Student: The target is a bacterial UBP-type domain-containing protein, with this sequence: MTCEHLNNLIVENLISKAAYPIFRCEECIKINSRWVHLRICQTCGKMLCCDSSKHQHARRHYEATNHAVVSSAELGELWLWCFADEQGKEY

The starting binder is a nanobody, numbered sequentially along its chain: QLQLVESGGGLVQAGGSMRLSCAASGSISGHIMGWHRQAPGKQRELVAAIGNGVTIYDDSVKGRFTISRDNTKNTVYLQMNSLKVEDTAVYYCARKRIVGNGAEYYWGQGTQVTVSS

The two are predicted to dock like this:
């Protein structure tokens, strides 16, 4: 019912899209692929493509590292997603 | 299902002020709301968004525009000051809802803002 991954996050400490000079999927560029939308891993700060993208790098990153929470990197999207508990949180 | 109705648009002189309102048919408490605009021949672009204590503004409007909300009235506002001709556009209210690990957008019909020089 309650997601501890999301509940333990402090909004003021979120890794913000404002800290990034370039918006790109870090894994797609290695293979010359494109993405639809971007997510930011709240554990390590990697910027990775969403589940609607061909390679779903954010999900694969969760599967490989157990870093459960991402934020949307899209402008005006003030929300988090926990892959482990399949829950979102708007901030 | 959710309906958003914008009002307050019209003609205004450059340098002037205008306040837009967006009335929602249901509760907006705890949800991300935003204002977008679309000028003729251009793509719709974010103007401002408001969450649960966080506000974001496009750089072109920072310091001039203020987004606010009154959750008891299910209404979102956009106060626009120091208006410029380039602010001329149709302004749309939006609700941004998480659906799975993505977002759905609910749009109003838009209200025209025209800034004359």
């Amino acid at each position: 019912m309650t997601c501890e991954h999301l509940n333990n996050l402090i909004v003021e400490n979120l890794i913000s899209k404002a800290a990034y000079p370039i918006f790109r999927c870090e894994e797609c560029i290695k293979i010359n692929s494109r993405w639809v939308h971007l997510r930011i891993c709240q554990t390590c700060g990697k910027m990775l493509c969403c589940d609607s993208s061909k390679h779903q790098h954010a999900r694969r990153h969760y599967e490989a590292t157990n870093h459960a929470v991402v934020s949307s990197a899209e402008l005006g999207e003030l929300w988090l997603w926990c892959f482990a508990d399949e829950q979102g949180k708007e901030y | 299902q959710l309906q958003l109705v914008e009002s307050g648009g019209g003609l205004v002189q450059a340098g002037g002020s205008m306040r837009l309102s967006c009335a929602a048919s249901g509760s907006i408490s705890g949800h991300i709301m935003g204002w977008h605009r679309q000028a003729p021949g251009k793509q719709r672009e974010l103007v401002a968004a408001i969450g649960n204590g966080v506000t974001i503004y496009d750089d072109s409007v920072k310091g001039r525009f203020t987004i606010s909300r009154d959750n008891t009235k299910n209404t979102v506002y956009l106060q626009m000051n120091s208006l410029k001709v380039e602010d001329t556009a149709v302004y749309y209210c939006a609700r941004k809802r998480i659906v799975g690990n993505g977002a759905e957008y609910y749009w109003g019909q838009g209200t025209q803002v025209t800034v004359s020089s």

Tutor: All structures and mutation effects here come from computational predictions, not measurements.

Student: How do the binder mutations G51A and I56V together affect the thermodynamic favourability of binding?

Tutor: It is predicted to drop sharply. In CDR2, G51 grazes the target's L78 and Y91, while I56 rests against L78. The mutant has no reliable docking position. Alanine may crowd the interface, or the shorter valine may weaken packing, but their effects cannot be separated.

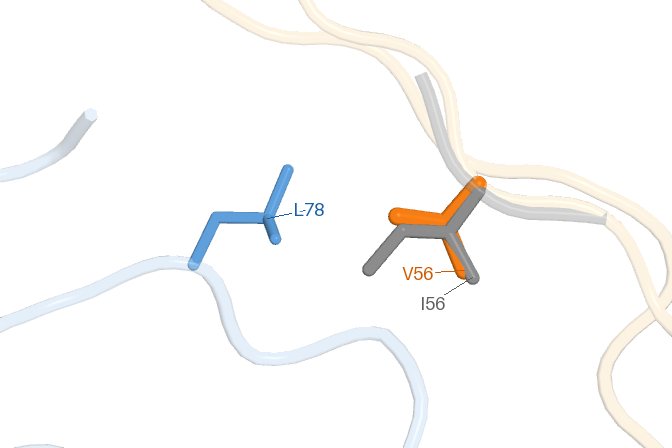
I56V, overlaid on the parent's pose near target L78, with the old side chain gray, the new one orange and the target blue. Throughout, dashed lines are the polar contacts of just the one model drawn; a bond that most other predictions lack is treated as absent in the text.

Student: Is the N101I mutant going to bind the target worse?

Tutor: Yes, far worse, by prediction. In CDR3, N101 hydrogen-bonds to target D51, lies against D51 and W81, and bonds through its backbone to target R39. With isoleucine, no convincing complex forms, perhaps because its side chain cannot hydrogen-bond.

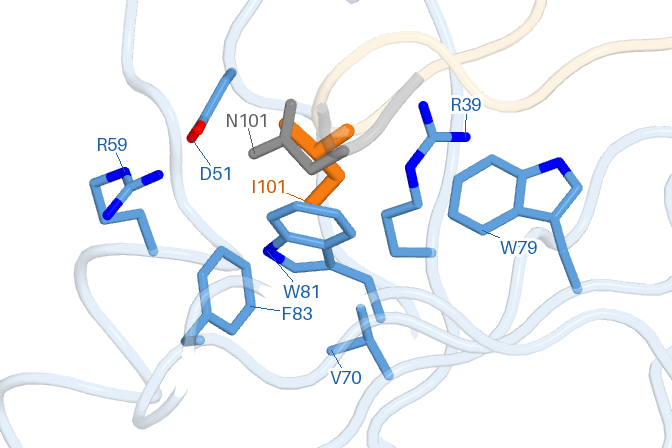
N101I with target residues including R39, D51 and W81.

Student: If we introduce N101R, should we expect the binder to improve?

Tutor: No, expect a steep decline. Arginine might seem a partner for target D51, but the mutant cannot be placed reliably. A long, positive side chain may be unwelcome so near target R39.

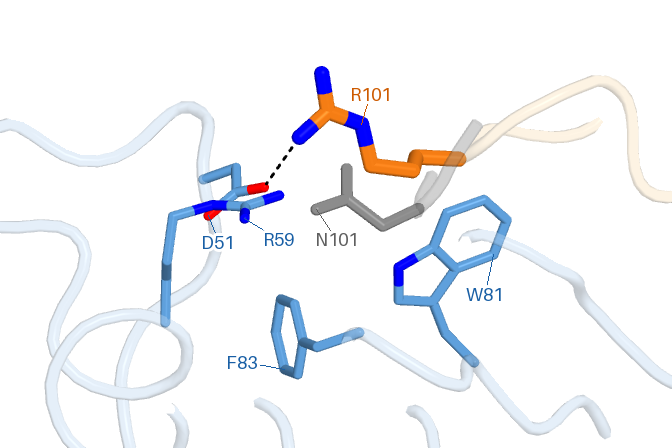
N101R with target D51, R59, W81 and F83.

Student: What do I98F and Y105H do to the favourability of binding?

Tutor: Predicted favourability falls a long way. In CDR3, I98 nestles among the target's W79, W81, G88, K89 and E90, while Y105 touches and hydrogen-bonds to target E77. The mutant's placement is uncertain, so its contacts cannot tell us which mutation does the damage.

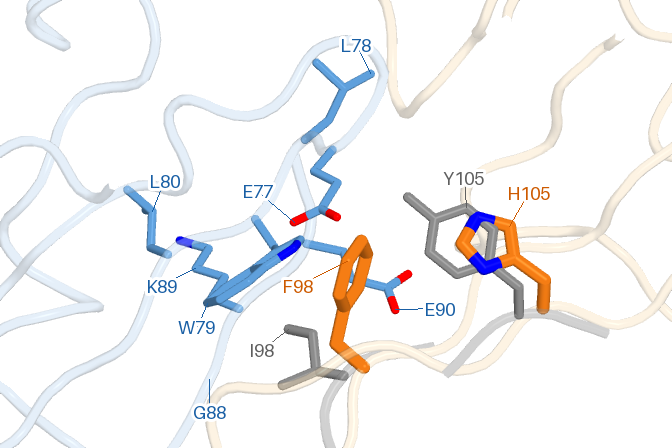
I98F and Y105H with target residues including E77, W79, K89 and E90.

Student: Will the mutant with R97K and N101D bind worse?

Tutor: No, it is predicted to bind better, and it becomes the parent sequence. Binder D101 keeps the backbone bond to target R39 and adds a salt bridge with it. It also fits against the target's C50, D51, W81 and F83 and hydrogen-bonds to D51's backbone, despite their like charges.

Binder R97 only brushes target E90, and K97 has no lasting contact. Elsewhere, binder I56 reaches target L75 and binder R95 pairs with E90, while binder Y105 loses its packing against target E77. The R39 salt bridge is a plausible cause of the gain, but the mutations come together.

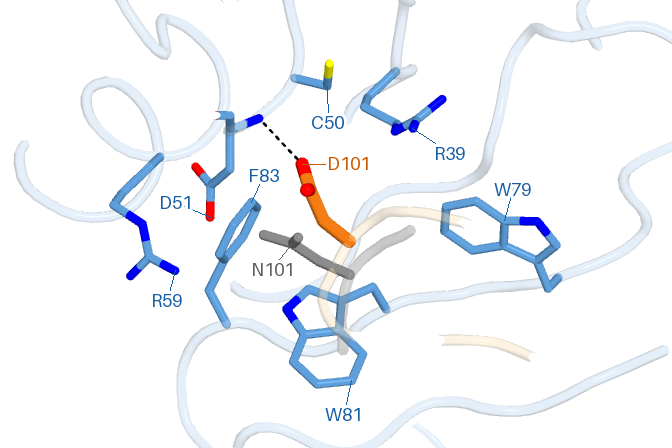
N101D with target residues including R39, C50, D51, W81 and F83.

Student: Should we expect an improvement from G102E?

Tutor: Yes, improvement is expected, and it joins the parent sequence. This CDR3 glycine hardly reaches the target's R39 and W79. Glutamate hydrogen-bonds to target H37 and S52, rests against H37 and C50, and forms a salt bridge with R39. Binder A103 also settles onto target W79. The new side chain seems to occupy a largely unused polar patch.

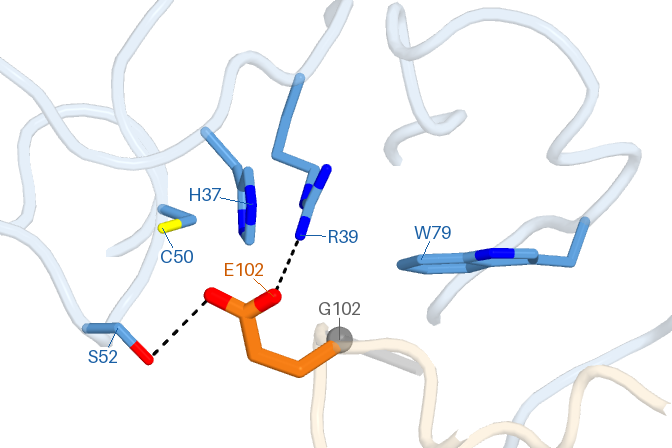
G102E with target H37, R39, C50, S52 and W79.

Student: How does G51T affect the favourability of binding?

Tutor: It goes down greatly in the prediction. Threonine presses against target L78 and Y91 and bonds to Y91's backbone. However, the neighbouring binder residue N52 loses its hydrogen bonds to the backbones of target E90 and Y91, and binder R95 loses its salt bridge. Added bulk here probably disturbs the fit of CDR2.

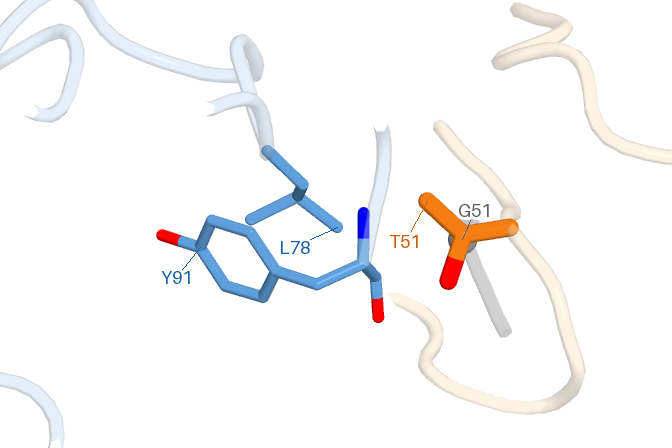
G51T with target L78 and Y91.

Student: Is the D101F mutant going to bind worse?

Tutor: Yes, weaker binding is predicted. The ring makes broad contact, newly reaching target V70 and W79, and the backbone bond to target R39 survives. But the salt bridge from position 101 is gone, and binder E102 no longer rests against target H37 and C50. Extra hydrophobic contact apparently cannot repay those losses.

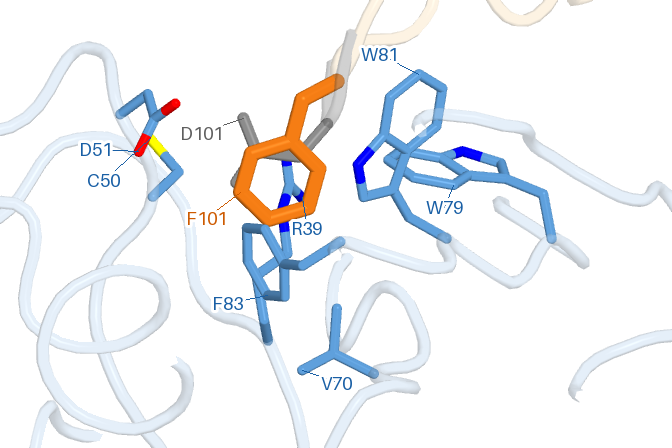
D101F with target residues including R39, V70, W79, W81 and F83.

Student: If we introduce I32T, should the binder improve?

Tutor: No, expect no meaningful change, so I32 stays. This CDR1 isoleucine lies against target L78, W79 and E90. Threonine keeps the L78 contact and the backbone bond to E90, trading the other packing for a further hydrogen bond to E90. Binder R95 loses its salt bridge, yet the exchange seems to even out.

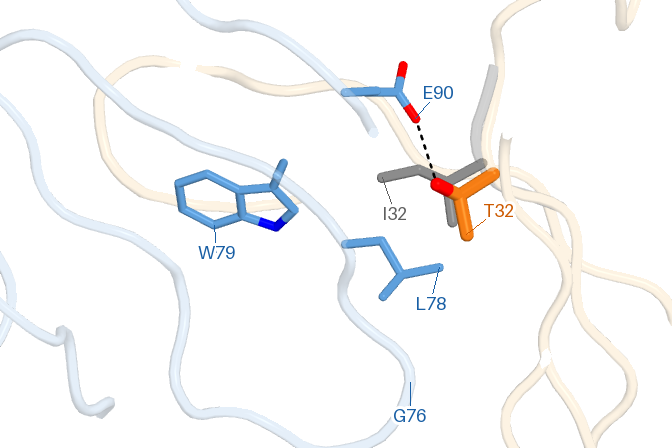
I32T with target G76, L78, W79 and E90.

Student: What happens to the favourability of binding with I98W?

Tutor: It is predicted to go down. Tryptophan covers the same target residues as isoleucine and adds a hydrogen bond to target E90. Yet binder K96 loses its bond to target G76, binder E102 loses its bond to target H37, and binder R95 parts from E90. The larger ring may shift the rest of CDR3.

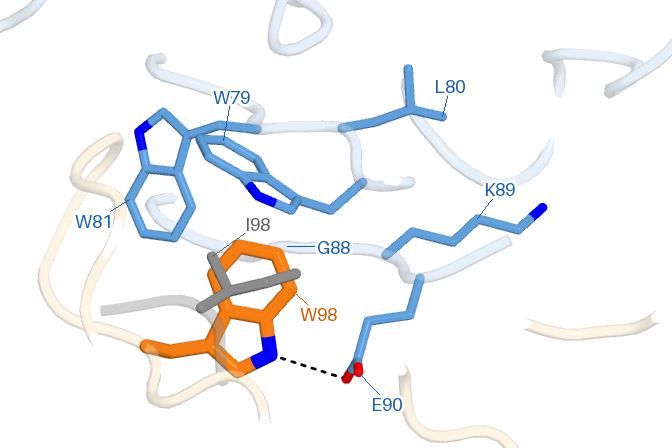
I98W with target residues including W79, W81, G88, K89 and E90.

Student: Will the mutant with D101Q and A103M bind worse?

Tutor: Yes, much worse, according to the prediction. Glutamine hydrogen-bonds to target D51 but gives up the salt bridge with target R39 and the packing against C50 and F83. Methionine keeps alanine's contact with target W79 and adds E77. Further off, binder I32 leaves W79 and binder N52 loses its bond to target E90. The missing charge may matter, though methionine could contribute too.

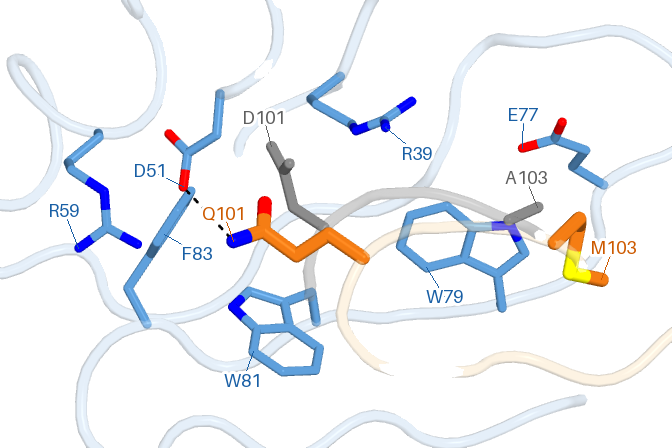
D101Q and A103M with target residues including R39, D51, E77 and W79.

Student: Should we expect G51D to improve the binder?

Tutor: No, expect a large decline, with no dependable bound arrangement. Aspartate puts bulk and charge where the binder's glycine skims target L78 and Y91. Threonine also fares badly here, as does alanine in its double mutant, suggesting that the loop needs glycine's small size or backbone flexibility.

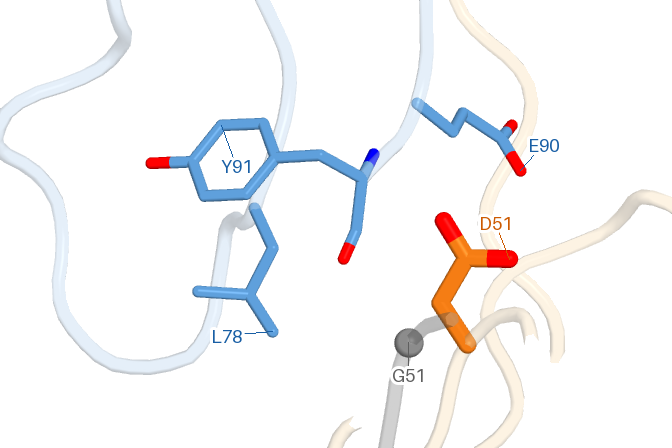
G51D with target L78, E90 and Y91.

Student: How is the favourability of binding affected by E102Q?

Tutor: It is essentially unaffected in the prediction, and the parent sequence keeps E102. Glutamine still touches target C50 and hydrogen-bonds to S52, but lacks the H37 contacts and the R39 salt bridge. So the advantage over glycine may come more from filling this site with a polar side chain than from charge.

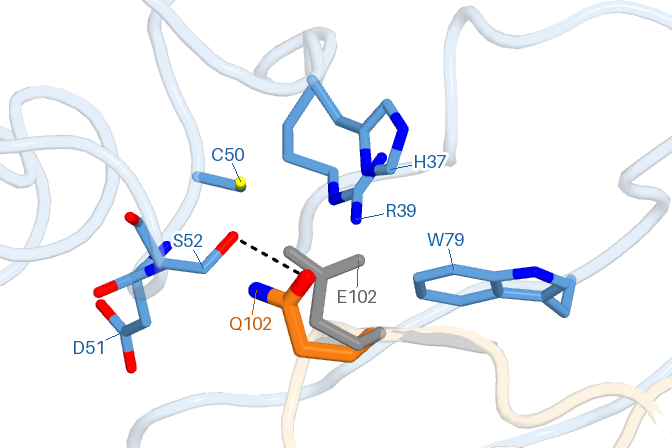
E102Q with target residues including H37, R39, C50 and S52.

Student: Is the D101I mutant going to bind worse?

Tutor: Yes, predicted binding is far weaker. Isoleucine sits against target D51, W79, W81 and F83, but cannot make aspartate's salt bridge to target R39 or its bond to the D51 backbone. Binder I98 and E102 also lose some packing. As with phenylalanine, hydrophobic contact seems a poor substitute for those polar interactions.

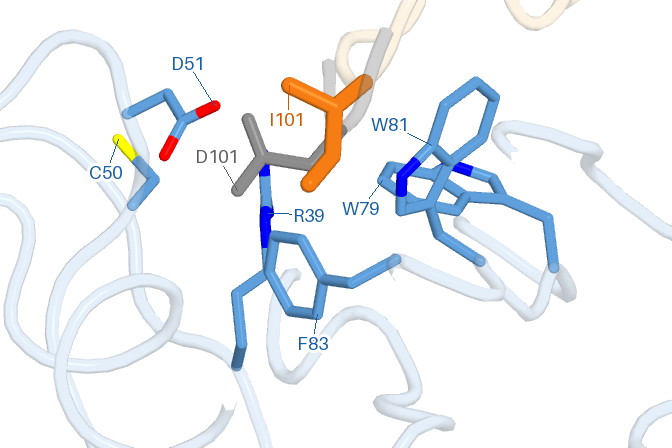
D101I with target R39, C50, D51, W79, W81 and F83.

Student: If we introduce K96Q, should we expect improvement?

Tutor: Yes, a gain is expected, and it enters the parent sequence. At this CDR3 position, glutamine preserves lysine's hydrogen bond to the backbone of target G76, adds one to target W79, and rests against E77. Binder I56 and A103 gain contact with target G76 and E77 respectively, although binder R95 loses its salt bridge. A shorter amide, able to both donate and accept hydrogen bonds, seems to fit this spot better.

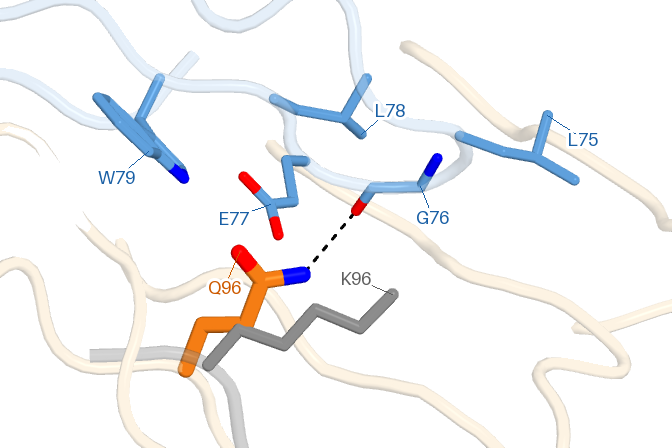
K96Q with target L75, G76, E77, L78 and W79.

Student: What does H31R do to the favourability of binding?

Tutor: It is predicted to stay about level, so H31 remains. In CDR1, histidine only brushes target E90, whereas arginine forms a salt bridge with it. Binder framework residue L46 gains contact with target G76, but binder I56 and A103 slip off target L78 and E77. Those losses may offset the bridge, or it may simply be worth little.

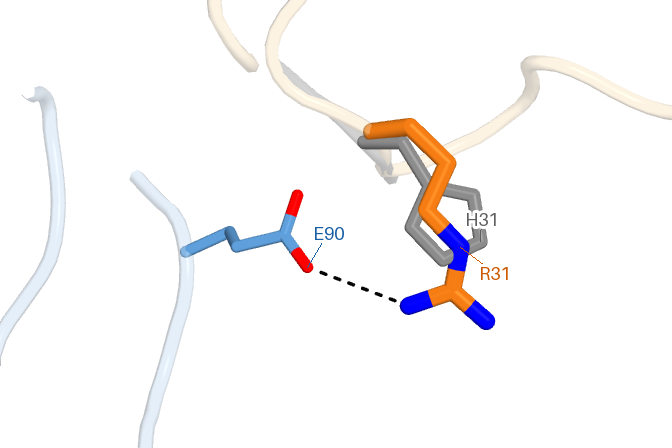
H31R with target E90.

Student: Will the mutant with Q96Y and I98Y bind worse?

Tutor: Yes, it is expected to bind far worse. Binder Y96 gives up glutamine's contacts with target G76, E77 and W79 and merely grazes E90. Binder Y98 keeps most of isoleucine's packing and bonds to the backbone of target G88, but loses K89. Binder A103 also leaves W79. Either ring, or both, may be too bulky.

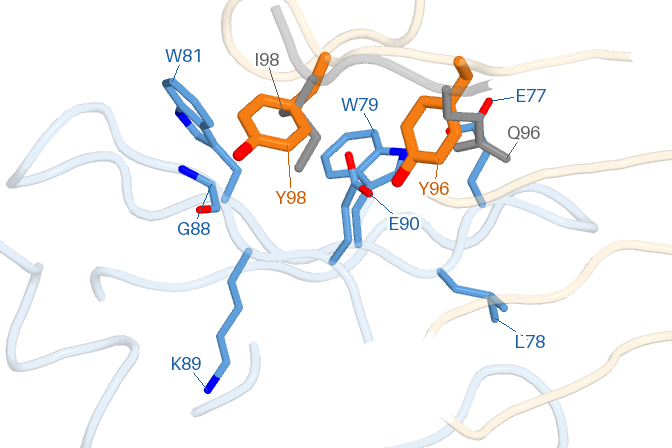
Q96Y and I98Y with target residues including E77, W79, W81, G88 and E90.

Student: Should we expect the binder to improve with D58E?

Tutor: No, expect much the same, so D58 stays. Either acid at this CDR2 position scarcely reaches target L75, so the extra length probably has little to act on. Binder A103 loses contact with target E77 at no evident cost.

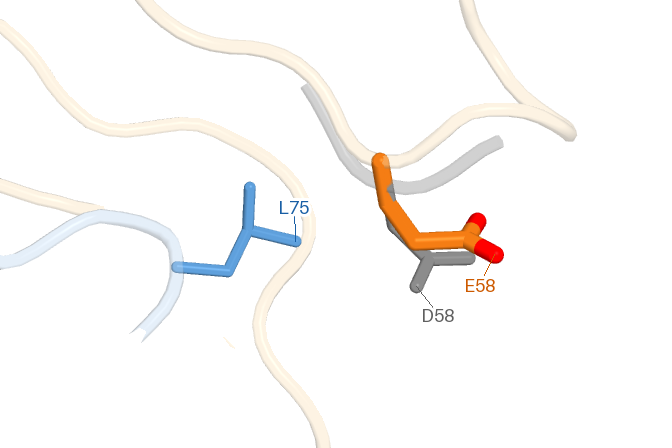
D58E with target L75.

Student: Which design comes out best overall?

Tutor: The one carrying K96Q, R97K, N101D and G102E, which is predicted to bind far better than the starting nanobody and has a confidently modelled interface. Its sequence is: QLQLVESGGGLVQAGGSMRLSCAASGSISGHIMGWHRQAPGKQRELVAAIGNGVTIYDDSVKGRFTISRDNTKNTVYLQMNSLKVEDTAVYYCARQKIVGDEAEYYWGQGTQVTVSS

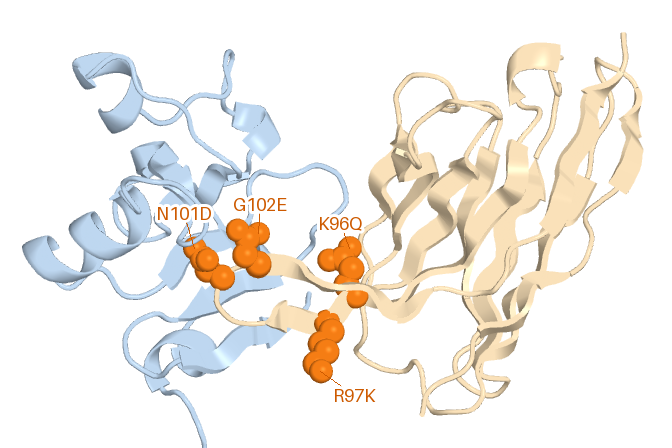
The final complex, with the target pale blue, the binder pale orange and the side chains that differ from the start as orange spheres.

Student: What does this target want from a binder?

Tutor: The predictions favour a CDR3 with a compact hydrophobic residue flanked by polar ones. That means isoleucine at 98, against target W79, W81 and the strand from G88 to E90, and glutamine at 96, hydrogen-bonding to target G76 and W79. At 101 they favour aspartate, paired with target R39, and at 102 either glutamate or glutamine, reaching target C50 and S52. K97 is carried along with no demonstrated benefit of its own.

Outside CDR3, binder I32, L46, A49, V54 and I56 provide hydrophobic cover for the target's loop from L75 to L78, though threonine is tolerated at 32. Glycine is favoured at binder position 51, beside N52 and its backbone bond to target Y91.

The predictions argue against adding a side chain at 51, putting aromatic rings at 98, or placing hydrophobic or positive residues at 101. They also suggest judging each new contact by what happens around it, since a residue can touch more of the target while its neighbours lose their hold.